The target is a TfoX/Sxy family protein from the Terrabacteria group, possibly a single domain of it.

Target sequence: MAYDELLAKRVQKTLAACGLEFIERKMFGGIAFMLNGNMCCGIIQDELVLRVGRETAREMIQDDHIRTMDFTGRPMHGFVMVEAEALMNNNSLFEWLEPAISFASSLPPK

Starting nanobody, numbered sequentially like the target rather than by an antibody scheme: DVQLQESGGGLVQAGGSLRLSCAASGSDINIAAWGWWRQAPGKEREFVARISKRGTILLADSVKGRFTISIDSAENTLALQMNRLKPEDTAVYYCFAIASGDYWGQGTQVTVSS

Folding the sequences together gives this model.
């Protein structure tokens, strides 16, 4: 109900295959994937949440399938949501995750 | 369907170098990222390095500064340059690729003698 479990398994598999160690946490009414204590990505219902930083987020939201993330009516700067329709394209899930992986990897561990 | 074939493994003395190659072939060849894992006897597989088609690189801490990963897109091959090899680098090295699914090579043995 809170998030698509099949999509979560796809994210888990992709992160693991890329050599990333991650921890799962319940956040934002869904599930979040943490890299070294920093949120990287997540899932709310059937949409993919990406933490990409403010600059990259401004670029990404020019795609009609991508929007700024809101949480309880407050915009979450540096976060975007990708609609399920866009995730059904021929692109691998890694291509969607890569900007978020890069951003999280640039942050100091928490 | 992607097939991966490793080559370049062998025996080398500590401090030496080896260059591994991984050739990709198949009917469904759109690789988003590919790289190397290794497995020493009695140990679990360990991540070594990956590179994305956009050129982003991740190296395991244990090989950082010694190993370099690269793609030859003209030959559709992945390379791992391994310098200053240590006995602890002894393992079977597996090429992997993320494409339409996850694909693995059969592995190539690297043995570093002291």

All structures and outcomes here are computed predictions, and none comes from an experiment.

Round 1 makes the replacement D102S in the binder's CDR3, and the predicted change in binding is essentially nil. D102 forms a salt bridge with target K13, whereas serine only grazes target A17. Binder I98 gains packing on target F94 while W37 and R54 of the binder each lose a contact. The salt bridge appears dispensable, and the starting design remains the incumbent, the best design so far.

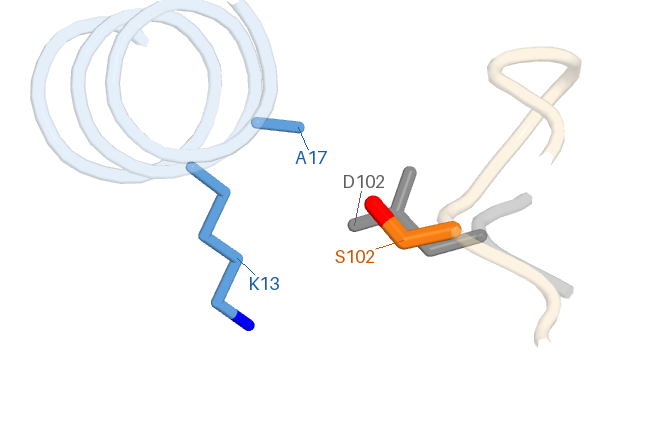
D102S beside target K13 and A17, with the old side chain in gray, the new one in orange and target residues in blue. Dashes in these pictures mark polar contacts in a single prediction; the text follows the consensus of the predictions, so the two can differ.

Round 2 modifies CDR2 through S52L, and predicted affinity falls sharply. S52 rests against target F94 and hydrogen-bonds to target E98. With leucine, the complex cannot be placed reliably. The likely reason is that leucine needs more room and has no hydroxyl to offer the carboxylate.

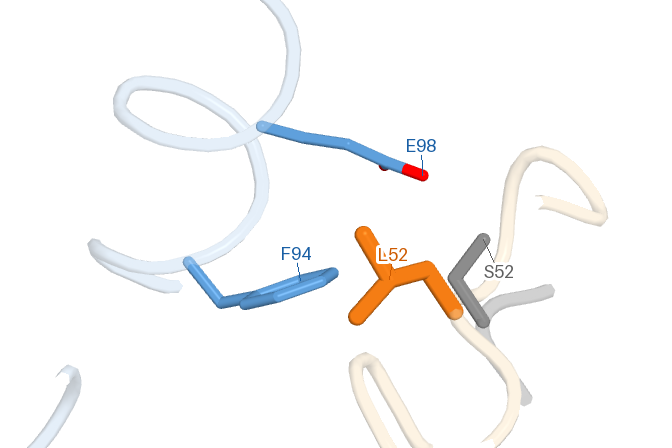
S52L laid onto the earlier design's pose, with target F94 and E98.

When round 3 introduces L58I into CDR2, modelled binding declines. L58 brushes target C18, G19 and L20, while isoleucine keeps no consistent contact. Binder W37 gains packing on target A16, but binder R50 loses its hydrogen bond to the target C18 backbone and binder R54 leaves target E98. Branching close to the backbone may disturb these CDR2 neighbours.

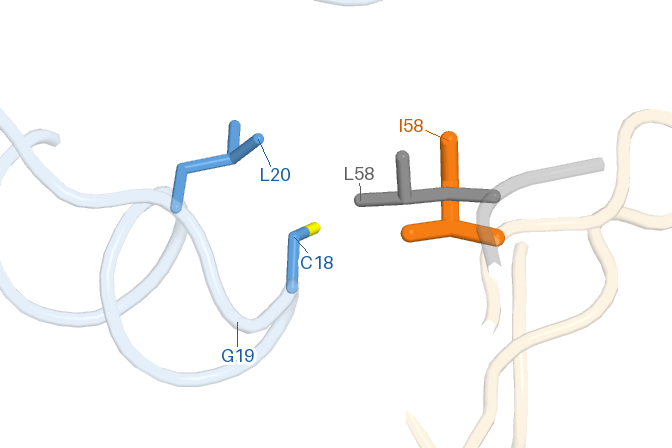
L58I with target C18, G19 and L20.

Round 4, A33L in CDR1, gives a better predicted binder. Both side chains pack on target F94, but leucine probably covers more of the aromatic ring. Binder I98 also comes to rest on F94, and binder W37 on target G19, although R50 leaves F94 and W37 loses its hydrogen bond to the target A17 backbone. A33L is carried forward in the new incumbent.

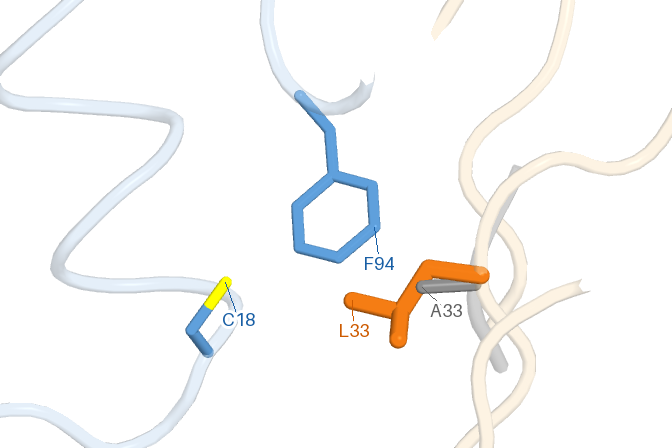
A33L with target C18 and F94.

Applied to the incumbent in round 5, A99N in CDR3 is predicted to disfavor binding. Alanine and asparagine both make only glancing contact with target S92, so the amide finds no clear partner. Binder L58 gains packing on target L20, but the newly acquired contacts of W37 with G19 and I98 with F94 disappear. The larger side chain may shift the loop.

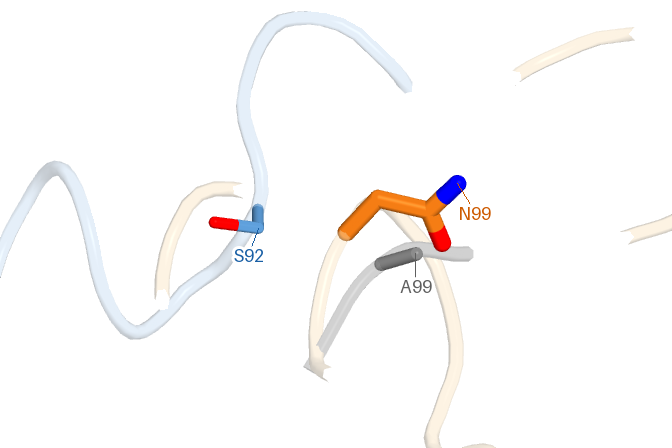
A99N with target S92.

Introduced in round 6, S52Y in CDR2 produces a large loss in computed binding. Serine's fit against target F94 and E98 gives way to a complex with no dependable pose. Tyrosine has a hydroxyl, but at the far end of a bulky ring. Together with S52L, this suggests that the site has room only for a small residue.

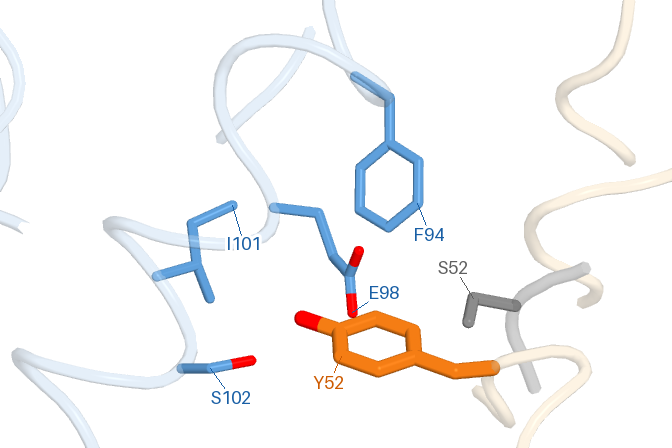
S52Y with target F94, E98, I101 and S102.

For round 7, L58S in CDR2, the predicted change in binding is an increase. Leucine just reaches target C18, serine has no lasting contact, and nothing else shifts, so the contacts do not explain the gain. Since isoleucine fares worse, this largely exposed position may prefer a small polar residue to a hydrophobic one. L58S joins A33L in the incumbent.

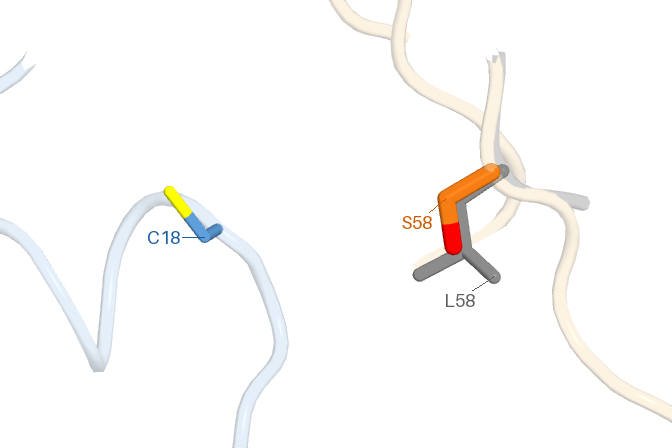
L58S with target C18.

Round 8 alters CDR3 through A99T, and expected affinity falls. Threonine, like alanine, only skims target S92. Binder W37 recovers its hydrogen bond to the target A17 backbone, which leaves the decline unexplained by the contacts. Both replacements at binder position 99 are larger and more polar than alanine, and the loop may tolerate that poorly.

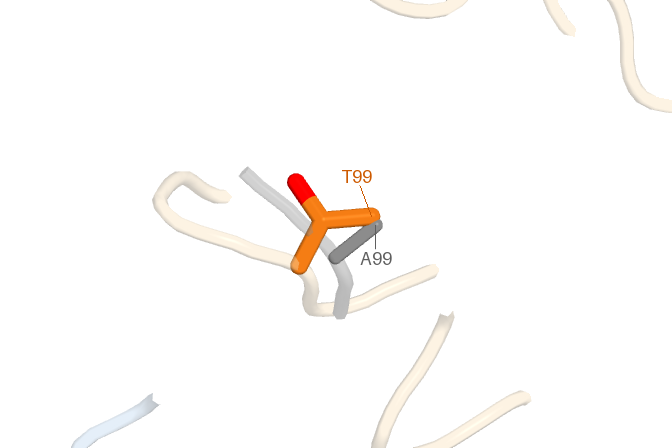
A99T, with no target residue close enough to be drawn.

When round 9 brings S100E into CDR3, predicted binding holds steady. Neither serine nor glutamate keeps in contact with the target, so the added charge presumably faces solvent. The incumbent retains serine.

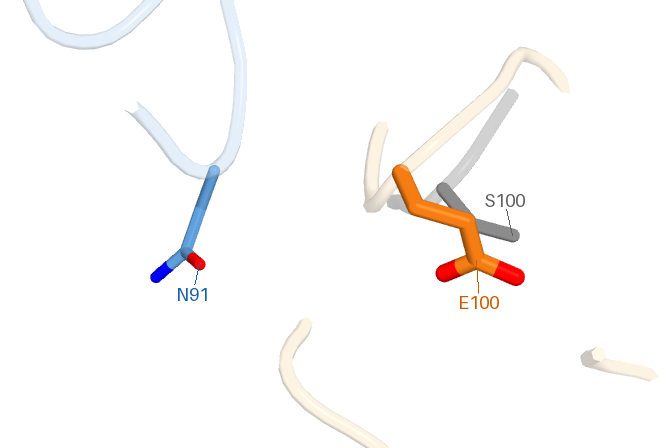
S100E with target N91.

Round 10, R50T in CDR2, yields a far worse binder in the prediction. Arginine packs against target C18 and hydrogen-bonds to its backbone, while threonine makes only faint contact with target A17 and C18. A long side chain with hydrogen-bond donors suits a backbone carbonyl near the end of a helix, and threonine is probably too short to substitute.

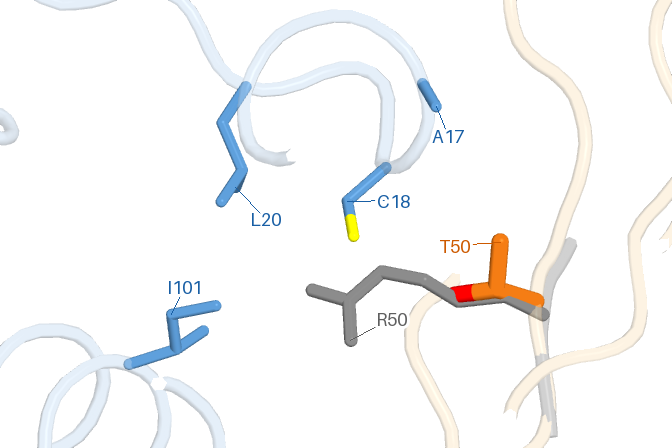
R50T with target A17, C18, L20 and I101.

Applied in round 11, A32L in CDR1 strongly disfavors modelled binding. Leucine packs on target E95 as alanine does, but binder K53 loses its salt bridge to that glutamate. The extra hydrophobic bulk may crowd the acidic side chain and its surroundings, so the lost bridge could be a symptom of poor fit.

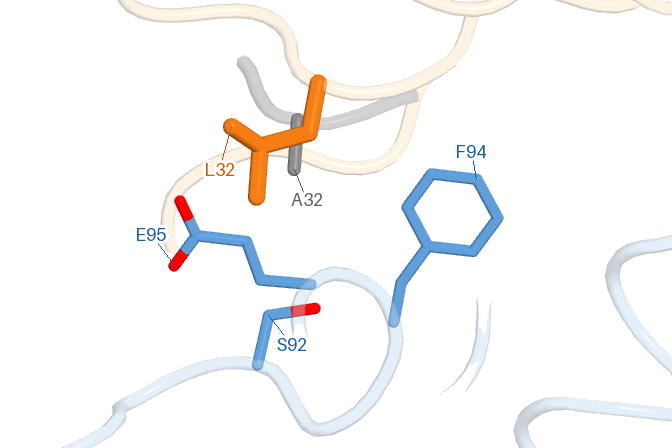
A32L with target S92, F94 and E95.

Introduced in round 12, L33V in CDR1 produces a loss in predicted binding. Valine still packs on target F94, and binder W37 regains its hydrogen bond to the target A17 backbone. As with alanine, the shorter side chain probably fills the space beside the ring less completely than leucine.

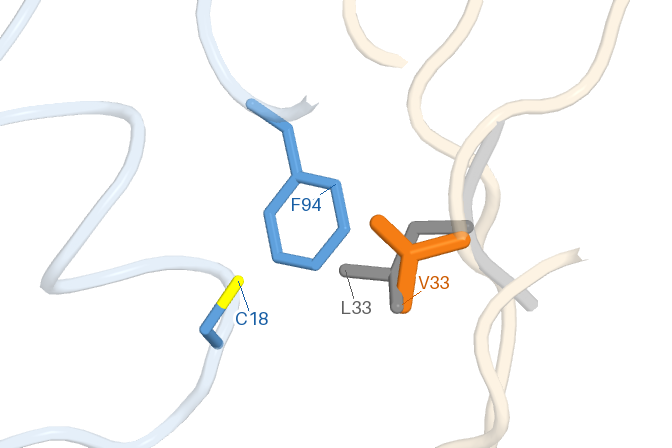
L33V with target C18 and F94.

For round 13, L33Q in CDR1, the computed change in binding is a steep decrease. Leucine's packing on target F94 is replaced by a complex whose arrangement is uncertain. Glutamine has enough reach, but burying its polar amide against the ring is likely to be costly. The position seems to need both length and hydrophobicity.

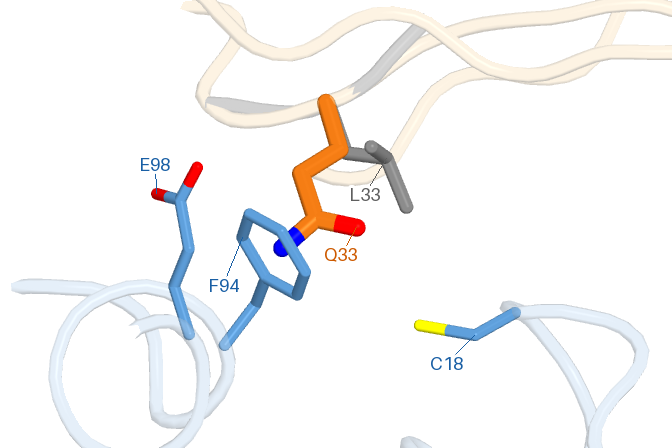
L33Q laid onto the earlier design's pose, with target C18, F94 and E98.

Round 14 modifies CDR2 through K53R, and predicted affinity stays about level. Lysine and arginine each form a salt bridge with target E95, so either positive group appears to serve. The incumbent keeps lysine.

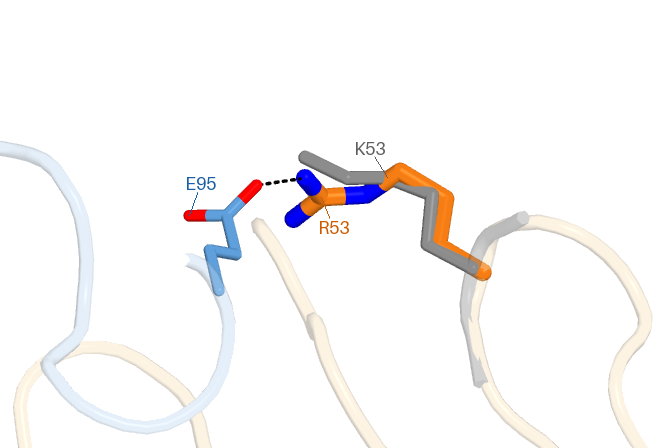
K53R with target E95.

When round 15 introduces A32S into CDR1, expected binding is about unchanged. Serine preserves alanine's packing on target E95 and adds hydrogen bonds to target S92 and E95. These may only repay the cost of taking the polar groups out of water. Small residues seem to fit here where leucine does not, and alanine stays.

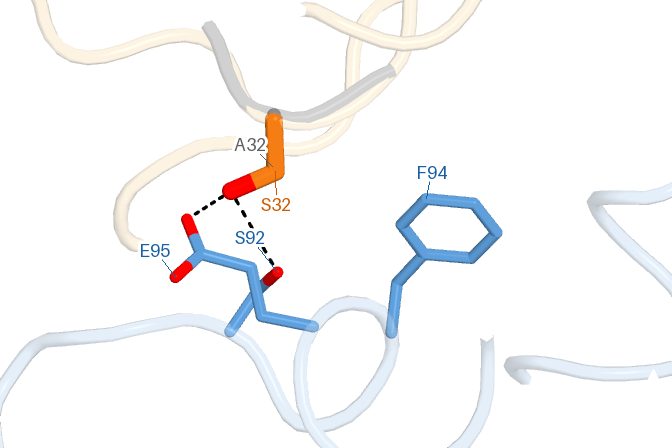
A32S with target S92, F94 and E95.

Round 16, G101E in CDR3, gives a stronger predicted binder. Glycine has no persistent target contact, and glutamate only brushes target N90. The larger changes are in CDR1, where the backbone of binder N30 hydrogen-bonds to target N91 and binder A32 gains packing on target N91 and F94. Binder K53 loses its salt bridge with target E95. Replacing a flexible glycine may steady CDR3 and reseat the neighbouring loop. G101E is carried forward.

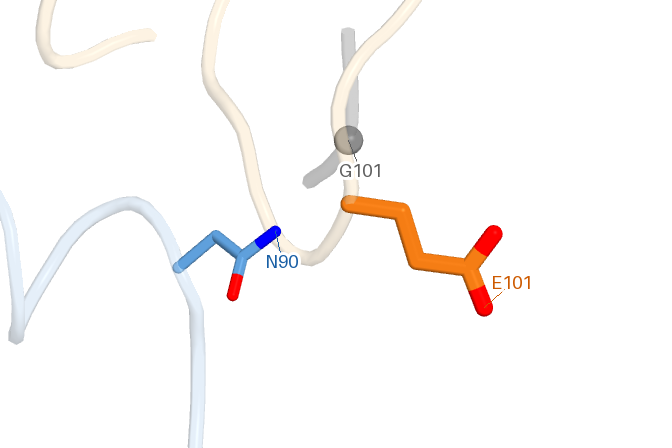
G101E with target N90.

The best design overall combines A33L, L58S and G101E. It is predicted to bind far better than the starting nanobody, with a confidently modelled interface.

Final sequence: DVQLQESGGGLVQAGGSLRLSCAASGSDINIALWGWWRQAPGKEREFVARISKRGTISLADSVKGRFTISIDSAENTLALQMNRLKPEDTAVYYCFAIASEDYWGQGTQVTVSS

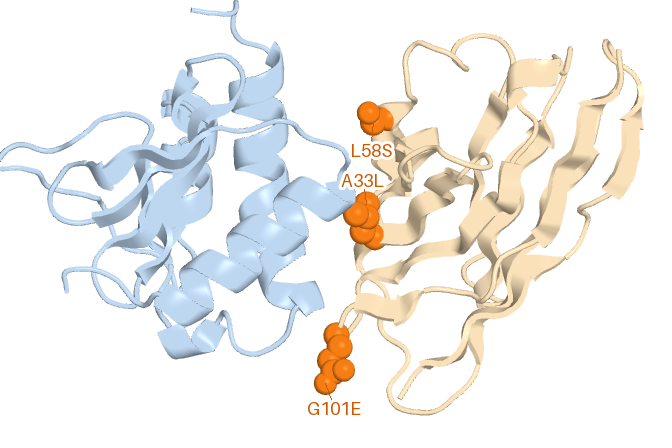
The whole final complex, with the target in pale blue, the binder in pale orange and the side chains that differ from the start as orange spheres.

The predictions favor a binder that encloses target F94 with A32, L33, S52 and I98. Leucine suits binder position 33 better than shorter or polar alternatives. Position 32 should stay small, as alanine or serine, and position 52 favors serine, which joins binder T56 in hydrogen-bonding to target E98.

At the target's A16 to G19 stretch, the predictions favor keeping R50 for its bond to the C18 backbone. Binder W37, F47 and F96 supply aromatic packing there, though no round tests them. CDR3 meets target N90 and N91 through the backbone of A99 and S100 and a hydrogen bond from D102. Alanine is preferred at binder position 99, glutamate over glycine at 101, and serine over leucine or isoleucine at 58.

The main things to avoid, by these predictions, are bulk at binder positions 32 and 52, a polar amide at 33 and a short side chain at 50. The salt bridges to target K13 and E95 appear to matter less than a close fit around F94 and C18.